An antibody Fv against a CRM domain-containing protein

The target is a CRM domain-containing protein, or one domain of it: MLSREKKSLRQIAHHLDSVILVGDQGVTSGVELETERALKDHELIKVKISISDREARDLAAHALAATCHAEIVQRIGRVFVFYRENPKANPKLSNVKRFA

The starting binder is an antibody Fv: VH: QVQLVQSGGEVKKPGASVKVSCKASGYTFTNFNISWVRQAPGQGLEWMGWINPNNGNTNYEQKFQGRVTMTTDTSTGTAYMELRSLTSDDTAVYYCARDYKVLRNYILSQGMGVWGQGTTVTVSS VL: DIQLTQSPDSLAVSLGERATINCKSSQSLLESKFNKNFLAWYQQKPGQPPKLLIYWADIRLSGVPDRFSGSGSGTDFTLTISSLQAEDVAVYYCQQLYSGLYTFGGGTKVDIK

In silico complex, binder last:
């Protein structure tokens, strides 16, 4: 992904609330399924990871993104912005399309 | 604070065995694999194997098959590596390391971010 | 069994200059399911355990200075230190994480010229 595309996505992400919460149990099958559904519908989401170990938190973010075939476009503390394009996404649900 | 503290150095004779302990603290022990890595004096790193503390599964490097046993005690958060039939070629520093286990399988490993201080094992006649 | 060959065995670089370390794998480390190369880079200073710098070829671990970067795909990988500092004098190792039987490269010693 080009740096200019990431910048545009970060500007949109500023307005988003976190929709996925990852706790101390880490990246569970439930978290994966929720994240997959959110990416399919919204394409651009915020994931909050509350794991106390900073290294484990960062690794959980990258593991979840890899499993969901998403890119991490921004990190602000415990919040990670995930992006995965879905050309068939509903324009009323897609954060990229409805805020573009 | 995430920490791996290993047992002290040992001097062994050829043919003996050694068992090194690795006490984990500051994290949920069963969420991560433990790898064992050794380094002979002046040499590079040599991966020996890993153990999954959640289910006891192991994977050993071929060179060590039949001579190594890796175990854990989940009640104390401690990993063990036993190496049998020692020779002078086994003289090395032995490290335990937290292997970042991913949710679904061992293939999606992210590397070893937390290491023990090392245990020197000297094998001499 | 996946073999990793590092080059050079050692290098000397002036402070502030770029250091480049190569790692070549006997097999592709690209996992197509995740589009990730399962290679890690470590730094080891004398008398210390190794320190993880980079995983999946190009992802820098939190707390690692941004002068360290990883690149490459498939069989050819590079660790770059963009502006060498005195504290970067160490031996650097690559490690493959692709198979259930991990292997390390032979190491590259980095010194100040």
């Amino acid at each position: 992904m080009l740096s200019r595309e990431k910048k545009s996505l970060r500007q949109i992400a500023h307005h988003l609330d976190s929709v996925i919460l990852v706790g101390d149990q880490g990246v569970t099958s439930g978290v994966e399924l929720e994240t997959e559904r959110a990416l399919k519908d919204h394409e651009l989401i915020k994931v909050k990871i509350s794991i106390s170990d900073r290294e484990a938190r960062d690794l959980a973010a990258h593991a979840l993104a890899a499993t969901c075939h998403a890119e991490i476009v921004q990190r602000i503390g415990r919040v990670f912005v995930f992006y995965r394009e879905n050309p068939k996404a509903n324009p009323k649900l897609s954060n990229v399309k409805r805020f573009a | 604070q995430v920490q791996l503290v290993q047992s002290g150095g040992e001097v062994k004779k050829p043919g003996a065995s050694v068992k090194v302990s690795c006490k984990a603290s500051g994290y949920t022990f069963t969420n991560f694999n433990i790898s064992w890595v050794r380094q002979a004096p002046g040499q590079g790193l040599e991966w020996m194997g890993w153990i999954n503390p959640n289910n006891g599964n192991t994977n050993y490097e071929q060179k060590f098959q039949g001579r190594v046993t890796m175990t854990t005690d989940t009640s104390t958060g401690t990993a063990y590596m036993e190496l049998r039939s020692l020779t002078s070629d086994d003289t090395a520093v032995y490290y335990c390391a937290r292997d970042y286990k991913v949710l679904r399988n061992y293939i999606l490993s992210q590397g070893m971010g937390v290491w023990g201080q090392g245990t020197t094992v000297t094998v001499s006649s | 069994d996946i073999q990793l060959t590092q080059s050079p065995d050692s290098l000397a670089v002036s402070l502030g200059e770029r250091a480049t370390i190569n790692c070549k794998s006997s097999q592709s480390l690209l996992e197509s399911k995740f589009n990730k190369n399962f290679l890690a880079w470590y730094q080891q200073k004398p008398g210390q355990p190794p320190k993880l710098l980079i995983y999946w070829a190009d992802i820098r671990l939190s707390g690692v200075p941004d002068r360290f970067s990883g690149s490459g795909s498939g069989t050819d990988f590079t660790l770059t230190i963009s502006s060498l500092q005195a504290e970067d004098v160490a031996v650097y190792y690559c490690q493959q994480l692709y198979s259930g039987l991990y292997t390390f490269g032979g190491g590259t010693k980095v010194d100040i010229k």

The site centres on a target helix bearing Glu55, Leu59, His62, Ala63, Ala66 and Thr67, with Asp53 just before it and a second segment, Asp24 to Glu32, alongside. The antibody meets it mainly through heavy CDR-H3 and light CDR-L1 and CDR-L2. Binder residues are labelled heavy or light and numbered sequentially along each chain. All structures and outcomes here come from computation, not experiment. Each trial is compared with the parent, the best design so far, and only improvements are carried forward.

As a result of heavy Tyr100Asp and Gly113Asp, predicted affinity falls. In the parent, heavy Tyr100 in CDR-H3 hydrogen-bonds to target Glu55 and rests against Leu59, while heavy Gly113 grazes the same glutamate. The variant cannot be placed reliably, but new carboxylates near an acidic residue plausibly cause repulsion.

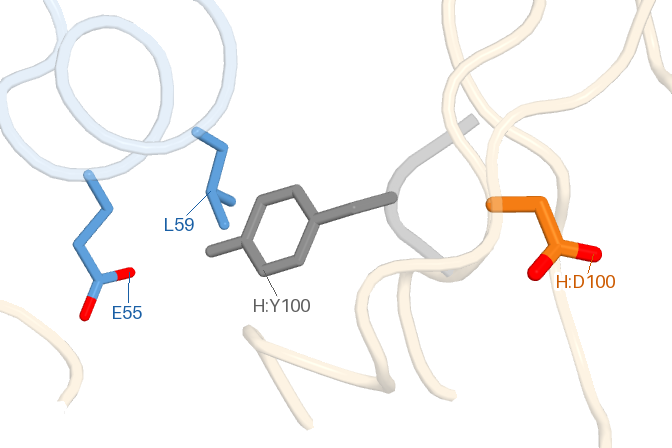
Heavy Tyr100Asp is shown with the old side chain gray, the new one orange, and target Glu55 and Leu59 blue. Throughout, dashed lines are the polar contacts of just the one model drawn; some don't hold up in repeat predictions, and the text doesn't count them.

The light Tyr55Asn form is predicted to grip the target far less tightly. This framework tyrosine lies against target Leu59 and His62 and hydrogen-bonds to the histidine. No dependable pose emerges with asparagine, which is probably too small and polar to cover that surface.

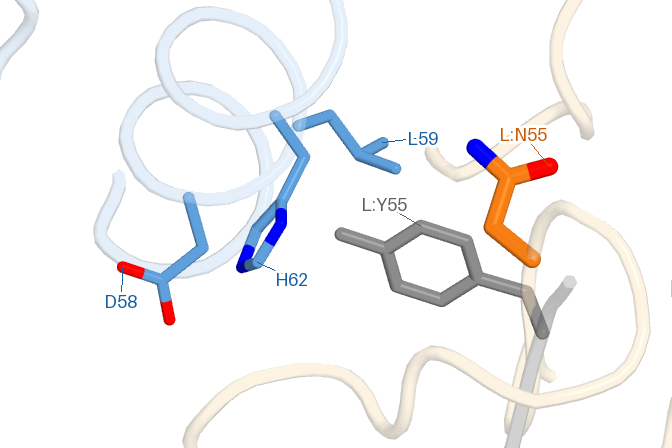
Light Tyr55Asn is shown with target Asp58, Leu59 and His62.

With heavy Leu103Val and light Phe34Asn, the binder is expected to bind more loosely. The parent's leucine meets target Val27, and its CDR-L1 phenylalanine covers target Ala66 and Thr67. Both substitutions remove nonpolar surface, but the new geometry is uncertain and either could be responsible.

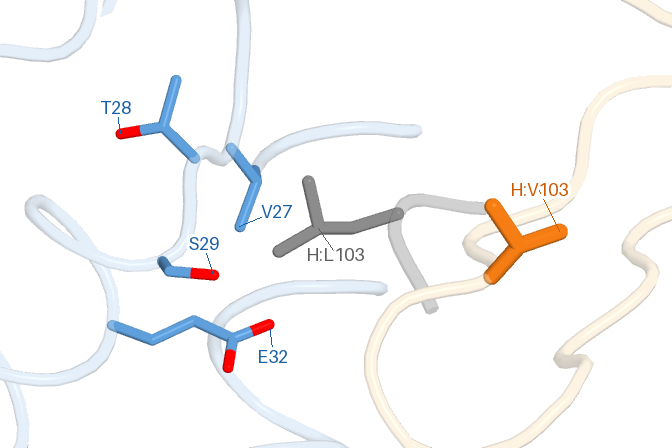
Heavy Leu103Val appears beside target Val27, Thr28, Ser29 and Glu32.

The modelled grip of the variant with heavy Tyr100Leu, Leu108Ile and Gln110Glu and light Lys33Arg loosens greatly, and its pose is unresolved. Heavy Tyr100 and Gln110 both contact target Leu59 in the parent. Leucine lacks the hydroxyl that bonds to target Glu55, and glutamate cannot donate glutamine's hydrogen bond to the Leu59 backbone, though neither effect is isolated.

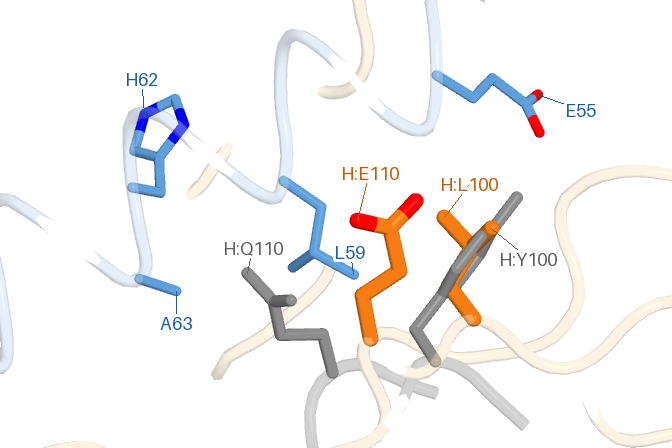
Heavy Gln110Glu and Tyr100Leu are shown with target Glu55, Leu59, His62 and Ala63.

Should heavy Arg104Lys be adopted, the target is predicted to be held about equally tightly. The arginine forms a salt bridge with target Glu32, whereas lysine only brushes Gln25 and Val27. That bridge therefore seems to contribute little, and the parent stands.

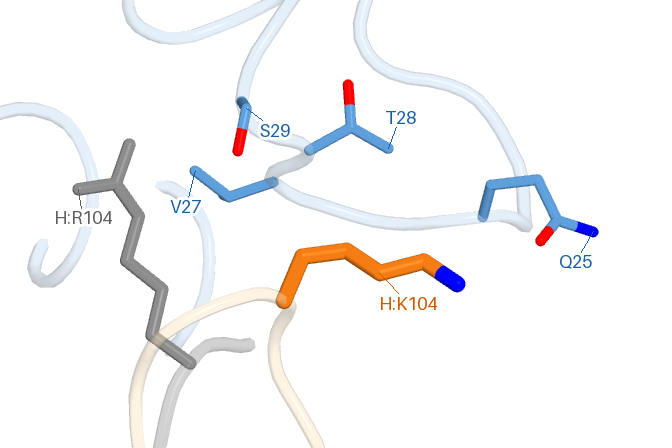
Heavy Arg104Lys appears near target Gln25, Val27, Thr28 and Ser29.

Once heavy Phe32His and Leu108Arg and light Ile59Pro and Arg60Thr are in the sequence, computed affinity is far lower. Light Ile59 leans on target His62 in the parent, while the other replaced residues make little or no contact. Proline might distort CDR-L2, but without a trustworthy structure the cause remains open.

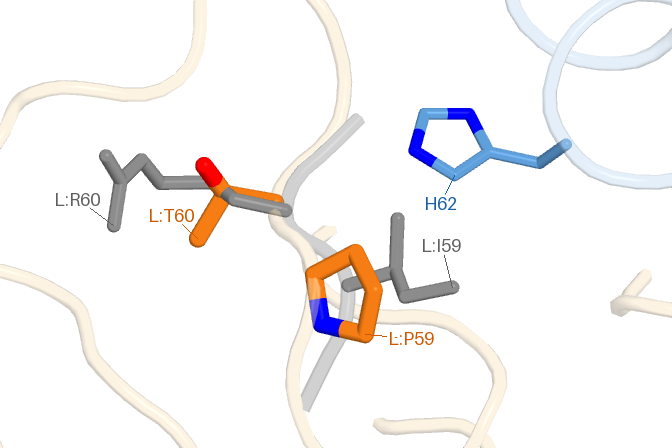
Light Ile59Pro and Arg60Thr are shown with target His62.

As a result of heavy Tyr106Thr, predicted affinity rises, and the variant becomes the parent. Neither side chain has a steady target contact. Elsewhere, heavy Arg98, already paired with target Asp53, gains a salt bridge to Glu55, and light Tyr55 loses its packing against target His62. The benefit may be indirect, through the way CDR-H3 settles.

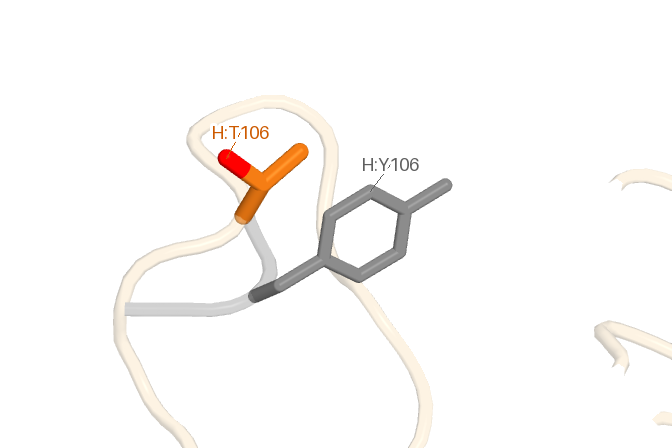
Heavy Tyr106Thr is shown with no target residue near enough to draw.

The heavy Phe32Ile and Leu108Val form is predicted to grip much less tightly. In this parent, the CDR-H1 phenylalanine sits against target Ala56 and the CDR-H3 leucine against target Ala63. The variant's placement is uncertain, but since both replacements are nonpolar, reach or shape probably matters at one position or both.

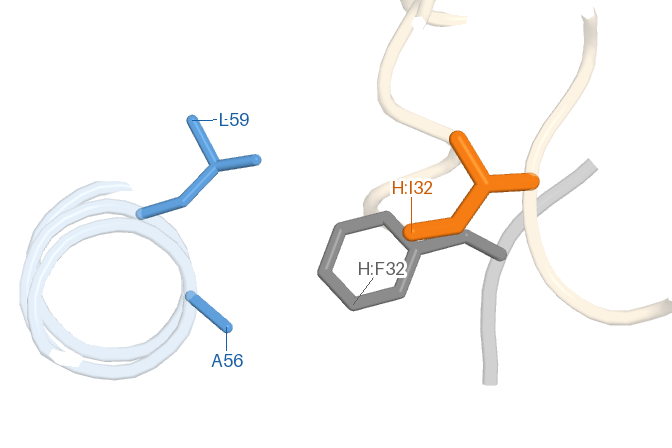
Heavy Phe32Ile appears beside target Ala56 and Leu59.

With heavy Gln110Phe, the binder is expected to bind about as before, so the parent is retained. The ring gives up glutamine's hydrogen bond to the target Leu59 backbone, stays against that residue and reaches Ala63. Added nonpolar contact appears to balance the lost bond.

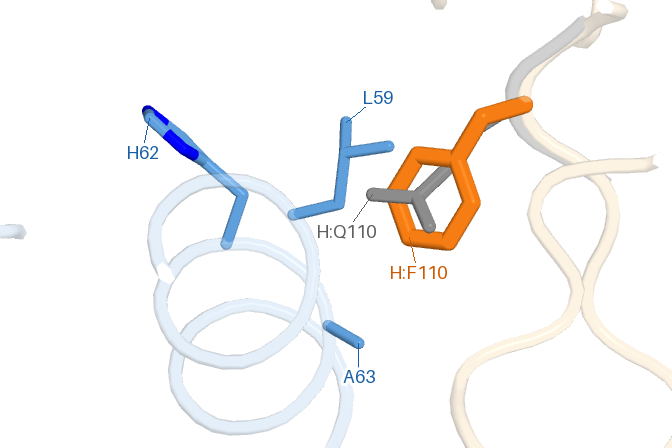
Heavy Gln110Phe is shown with target Leu59, His62 and Ala63.

The modelled grip of the heavy Tyr27Phe, Phe32Glu, Arg98Tyr and Leu108Phe variant loosens sharply, leaving no reliable pose. The arginine that bridges target Asp53 and Glu55 is gone, and a carboxylate replaces the ring on nearby Ala56. Both changes plausibly suit this acidic region poorly, although the other substitutions may contribute.

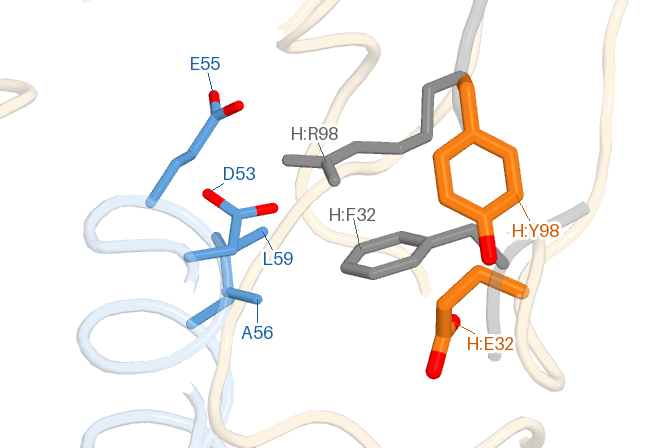
Heavy Arg98Tyr and Phe32Glu appear with target Asp53, Glu55, Ala56 and Leu59.

Should heavy Val102Ser and Arg104Ser be adopted, the target is predicted to be held more tightly, and both are carried forward. Heavy position 102 has no lasting contact either way, and heavy Ser104 trades the salt bridge with target Glu32 for glancing contact with Val27 and Glu32. These contacts do not explain the gain.

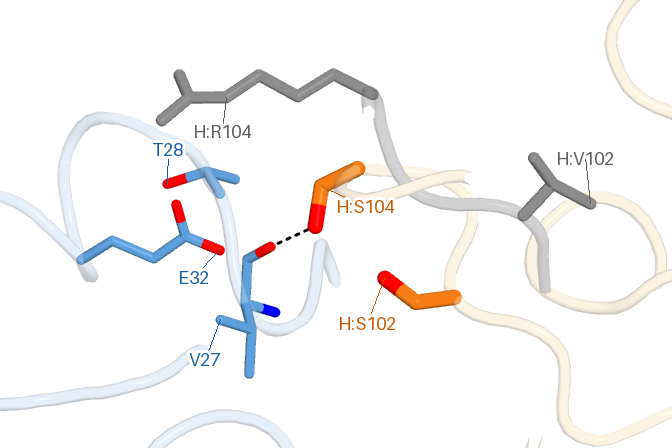
Heavy Arg104Ser and Val102Ser are shown with target Val27, Thr28 and Glu32.

Once light Phe34Trp and Ser62Gly are in the sequence, computed affinity is lower. Tryptophan meets target Thr67 as phenylalanine does, while glycine keeps a faint contact with target Asp58 and loses that with Arg54. Such small differences leave the loss largely unexplained.

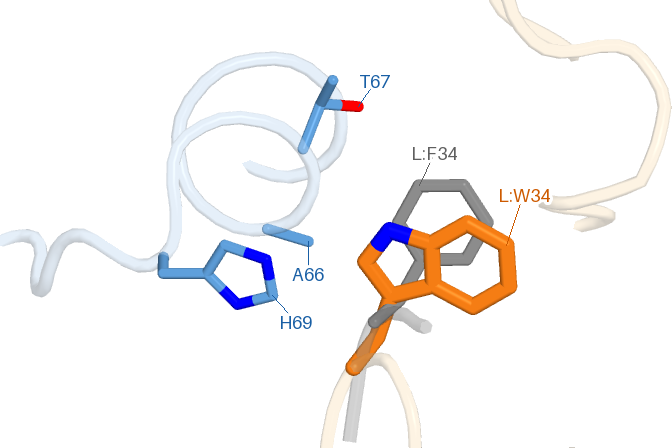
Light Phe34Trp appears beside target Ala66, Thr67 and His69.

As a result of heavy Leu103Asn and Gln110Phe, predicted affinity rises greatly, giving a new parent. Heavy Leu103 has no steady contact by this stage, whereas asparagine hydrogen-bonds to the target Gln25 backbone. Heavy Phe110 exchanges glutamine's backbone bond for a span across target Leu59, His62 and Ala63. Heavy Ser104 also settles against target Thr28 and Ser29, and heavy Thr106 bonds to target Glu32, although light Lys33 loses its backbone bond to target His69. Since heavy Gln110Phe alone is neutral in an earlier parent, the gain probably depends on the asparagine or on the combination within the altered loop.

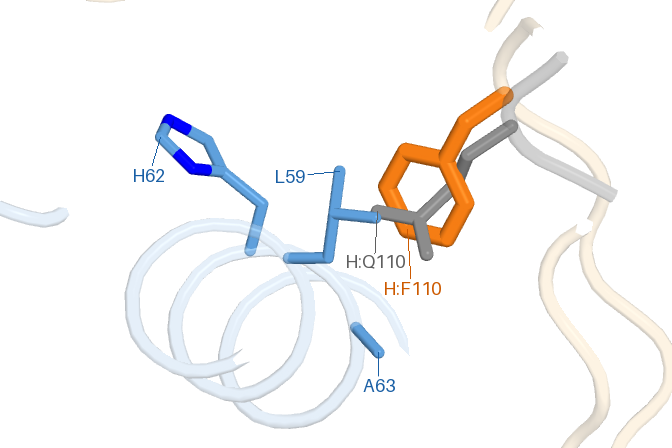
Heavy Gln110Phe appears against target Leu59, His62 and Ala63.

The heavy Phe110Arg and light Tyr55Glu form is predicted to grip far less tightly. Both parent rings engage target Leu59 and His62. The variant has no well-defined pose, and a likely reason is the cost of burying charged groups against a largely nonpolar patch.

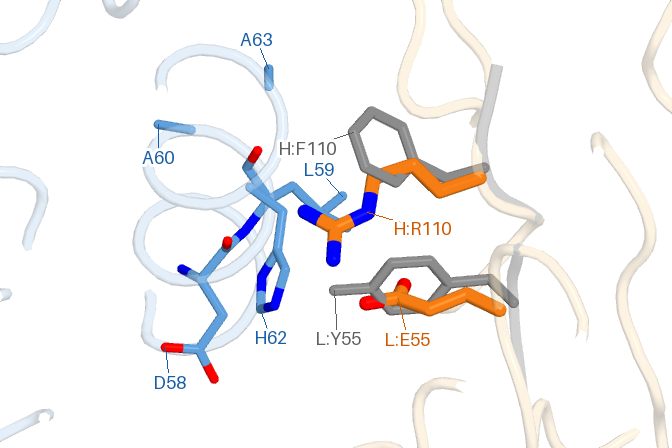
Heavy Phe110Arg and light Tyr55Glu are shown with target Asp58, Leu59, His62 and Ala63.

With heavy Asn103Ala and Asn105Tyr, the binder is expected to bind much more loosely. Alanine cannot keep the side-chain bond to target Gln25 and only skims Val27. The tyrosine, replacing an asparagine that grazes target Ser29, lies on Thr67. Heavy Thr106 loses target Thr67 and Glu32, and heavy Ser104 loses target Thr28, suggesting that either substitution, or both, unseats the loop.

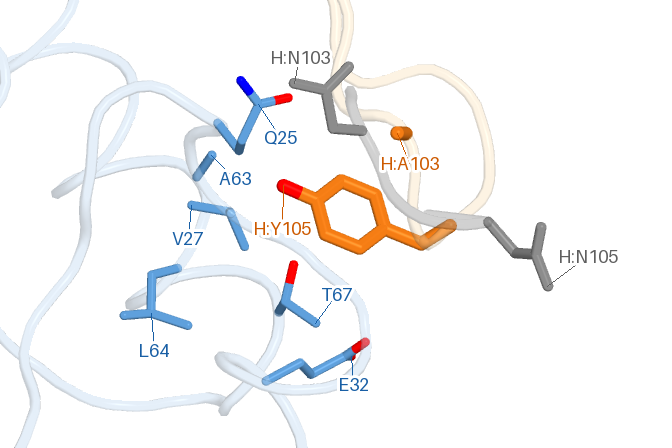
Heavy Asn103Ala and Asn105Tyr appear with target Gln25, Val27, Glu32 and Thr67.

The modelled grip of the heavy Arg98Met variant loosens greatly. Uncharged methionine forfeits the salt bridges to target Asp53 and Glu55 and finds no stable partner. Heavy Asn103, Ser104 and Thr106 also lose contacts, and new packing by light Leu61 and Ser62 does not compensate. This single substitution suggests that the arginine both matches the target's charge and positions CDR-H3.

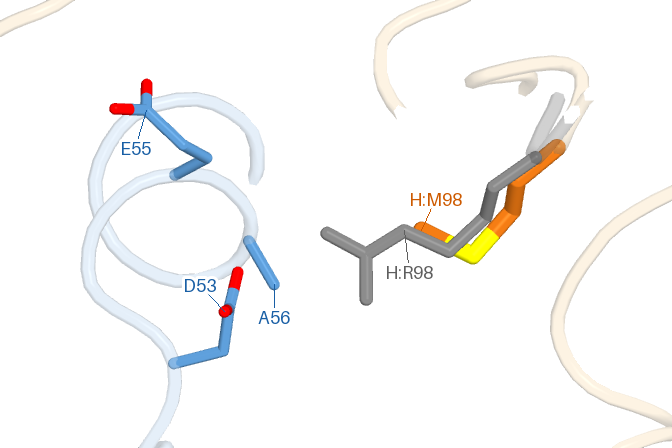
Heavy Arg98Met is shown with target Asp53, Glu55 and Ala56.

Should heavy Ser109Lys and Val114Ser and light Glu31Ser and Tyr55Phe be adopted, the target is predicted to be held more tightly, and this variant becomes the parent. Heavy Ser114 hydrogen-bonds to target Glu55, which valine only brushes, and heavy Leu108 gains target Ala66. Light Phe55 loses the hydrogen bond to target His62 but lies against it and Leu59, so the hydroxyl seems dispensable. Heavy position 109 and light position 31 make no steady contact, and no substitution can be credited alone.

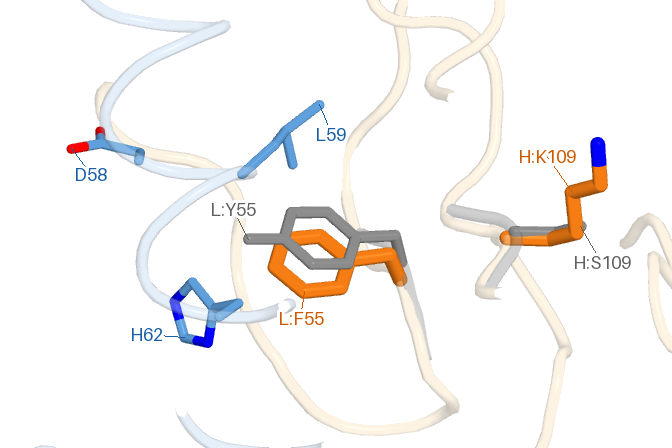
Light Tyr55Phe and heavy Ser109Lys appear with target Asp58, Leu59 and His62.

Once heavy Gly113Asn and light Phe34Trp are in the sequence, computed affinity is lower. The asparagine bonds to target Glu55, but heavy Ser114 loses its own bond there. The tryptophan keeps target Thr67 and gives up Ala66. The new bond may merely replace an existing one, while the larger ring may fit less well.

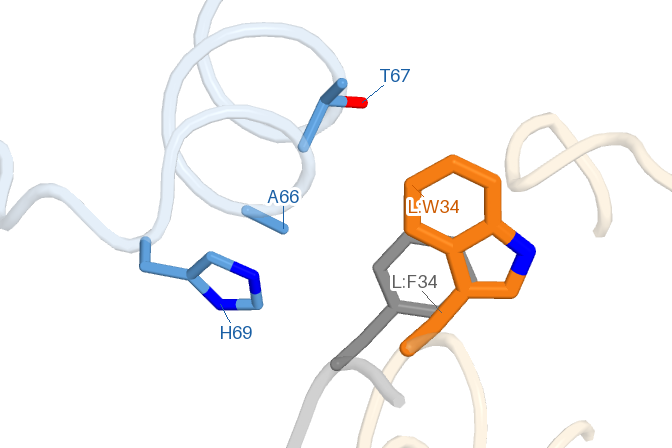
Light Phe34Trp is shown with target Ala66, Thr67 and His69.

The best design carries heavy Val102Ser, Leu103Asn, Arg104Ser, Tyr106Thr, Ser109Lys, Gln110Phe and Val114Ser with light Glu31Ser and Tyr55Phe. Its interface is modelled with confidence, and it is predicted to bind far better than the starting antibody.

Its sequence is: VH: QVQLVQSGGEVKKPGASVKVSCKASGYTFTNFNISWVRQAPGQGLEWMGWINPNNGNTNYEQKFQGRVTMTTDTSTGTAYMELRSLTSDDTAVYYCARDYKSNSNTILKFGMGSWGQGTTVTVSS VL: DIQLTQSPDSLAVSLGERATINCKSSQSLLSSKFNKNFLAWYQQKPGQPPKLLIFWADIRLSGVPDRFSGSGSGTDFTLTISSLQAEDVAVYYCQQLYSGLYTFGGGTKVDIK

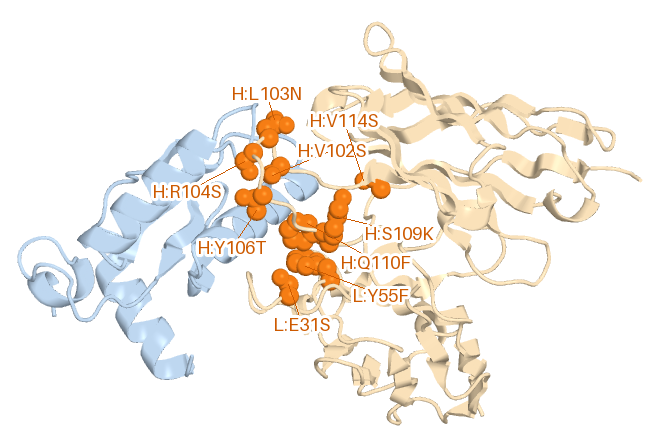
The whole complex is shown with the target pale blue, the binder pale orange and the side chains that differ from the start as orange spheres.

The predictions favor a binder that matches each region of this site. At the acidic end of the helix, they favor heavy Arg98 against target Asp53 and Glu55, with a small hydrogen-bond donor at heavy 114. Along the helix face, from target Ala56 to Thr67, they favor aromatic rings at heavy 32, 100 and 110 and light 34, 55 and 56, with leucine at heavy 108. Against target Gln25 to Glu32, they favor short polar side chains, heavy Asn103, Ser104 and Thr106, that bond to the target backbone or to Glu32.

The clearest changes to avoid are removing the charge at heavy 98 or the ring at light 55, each tested alone. Evidence from combined substitutions also weighs against acidic groups near target Glu55, charges over target Leu59, and larger side chains at heavy 113 or light 34.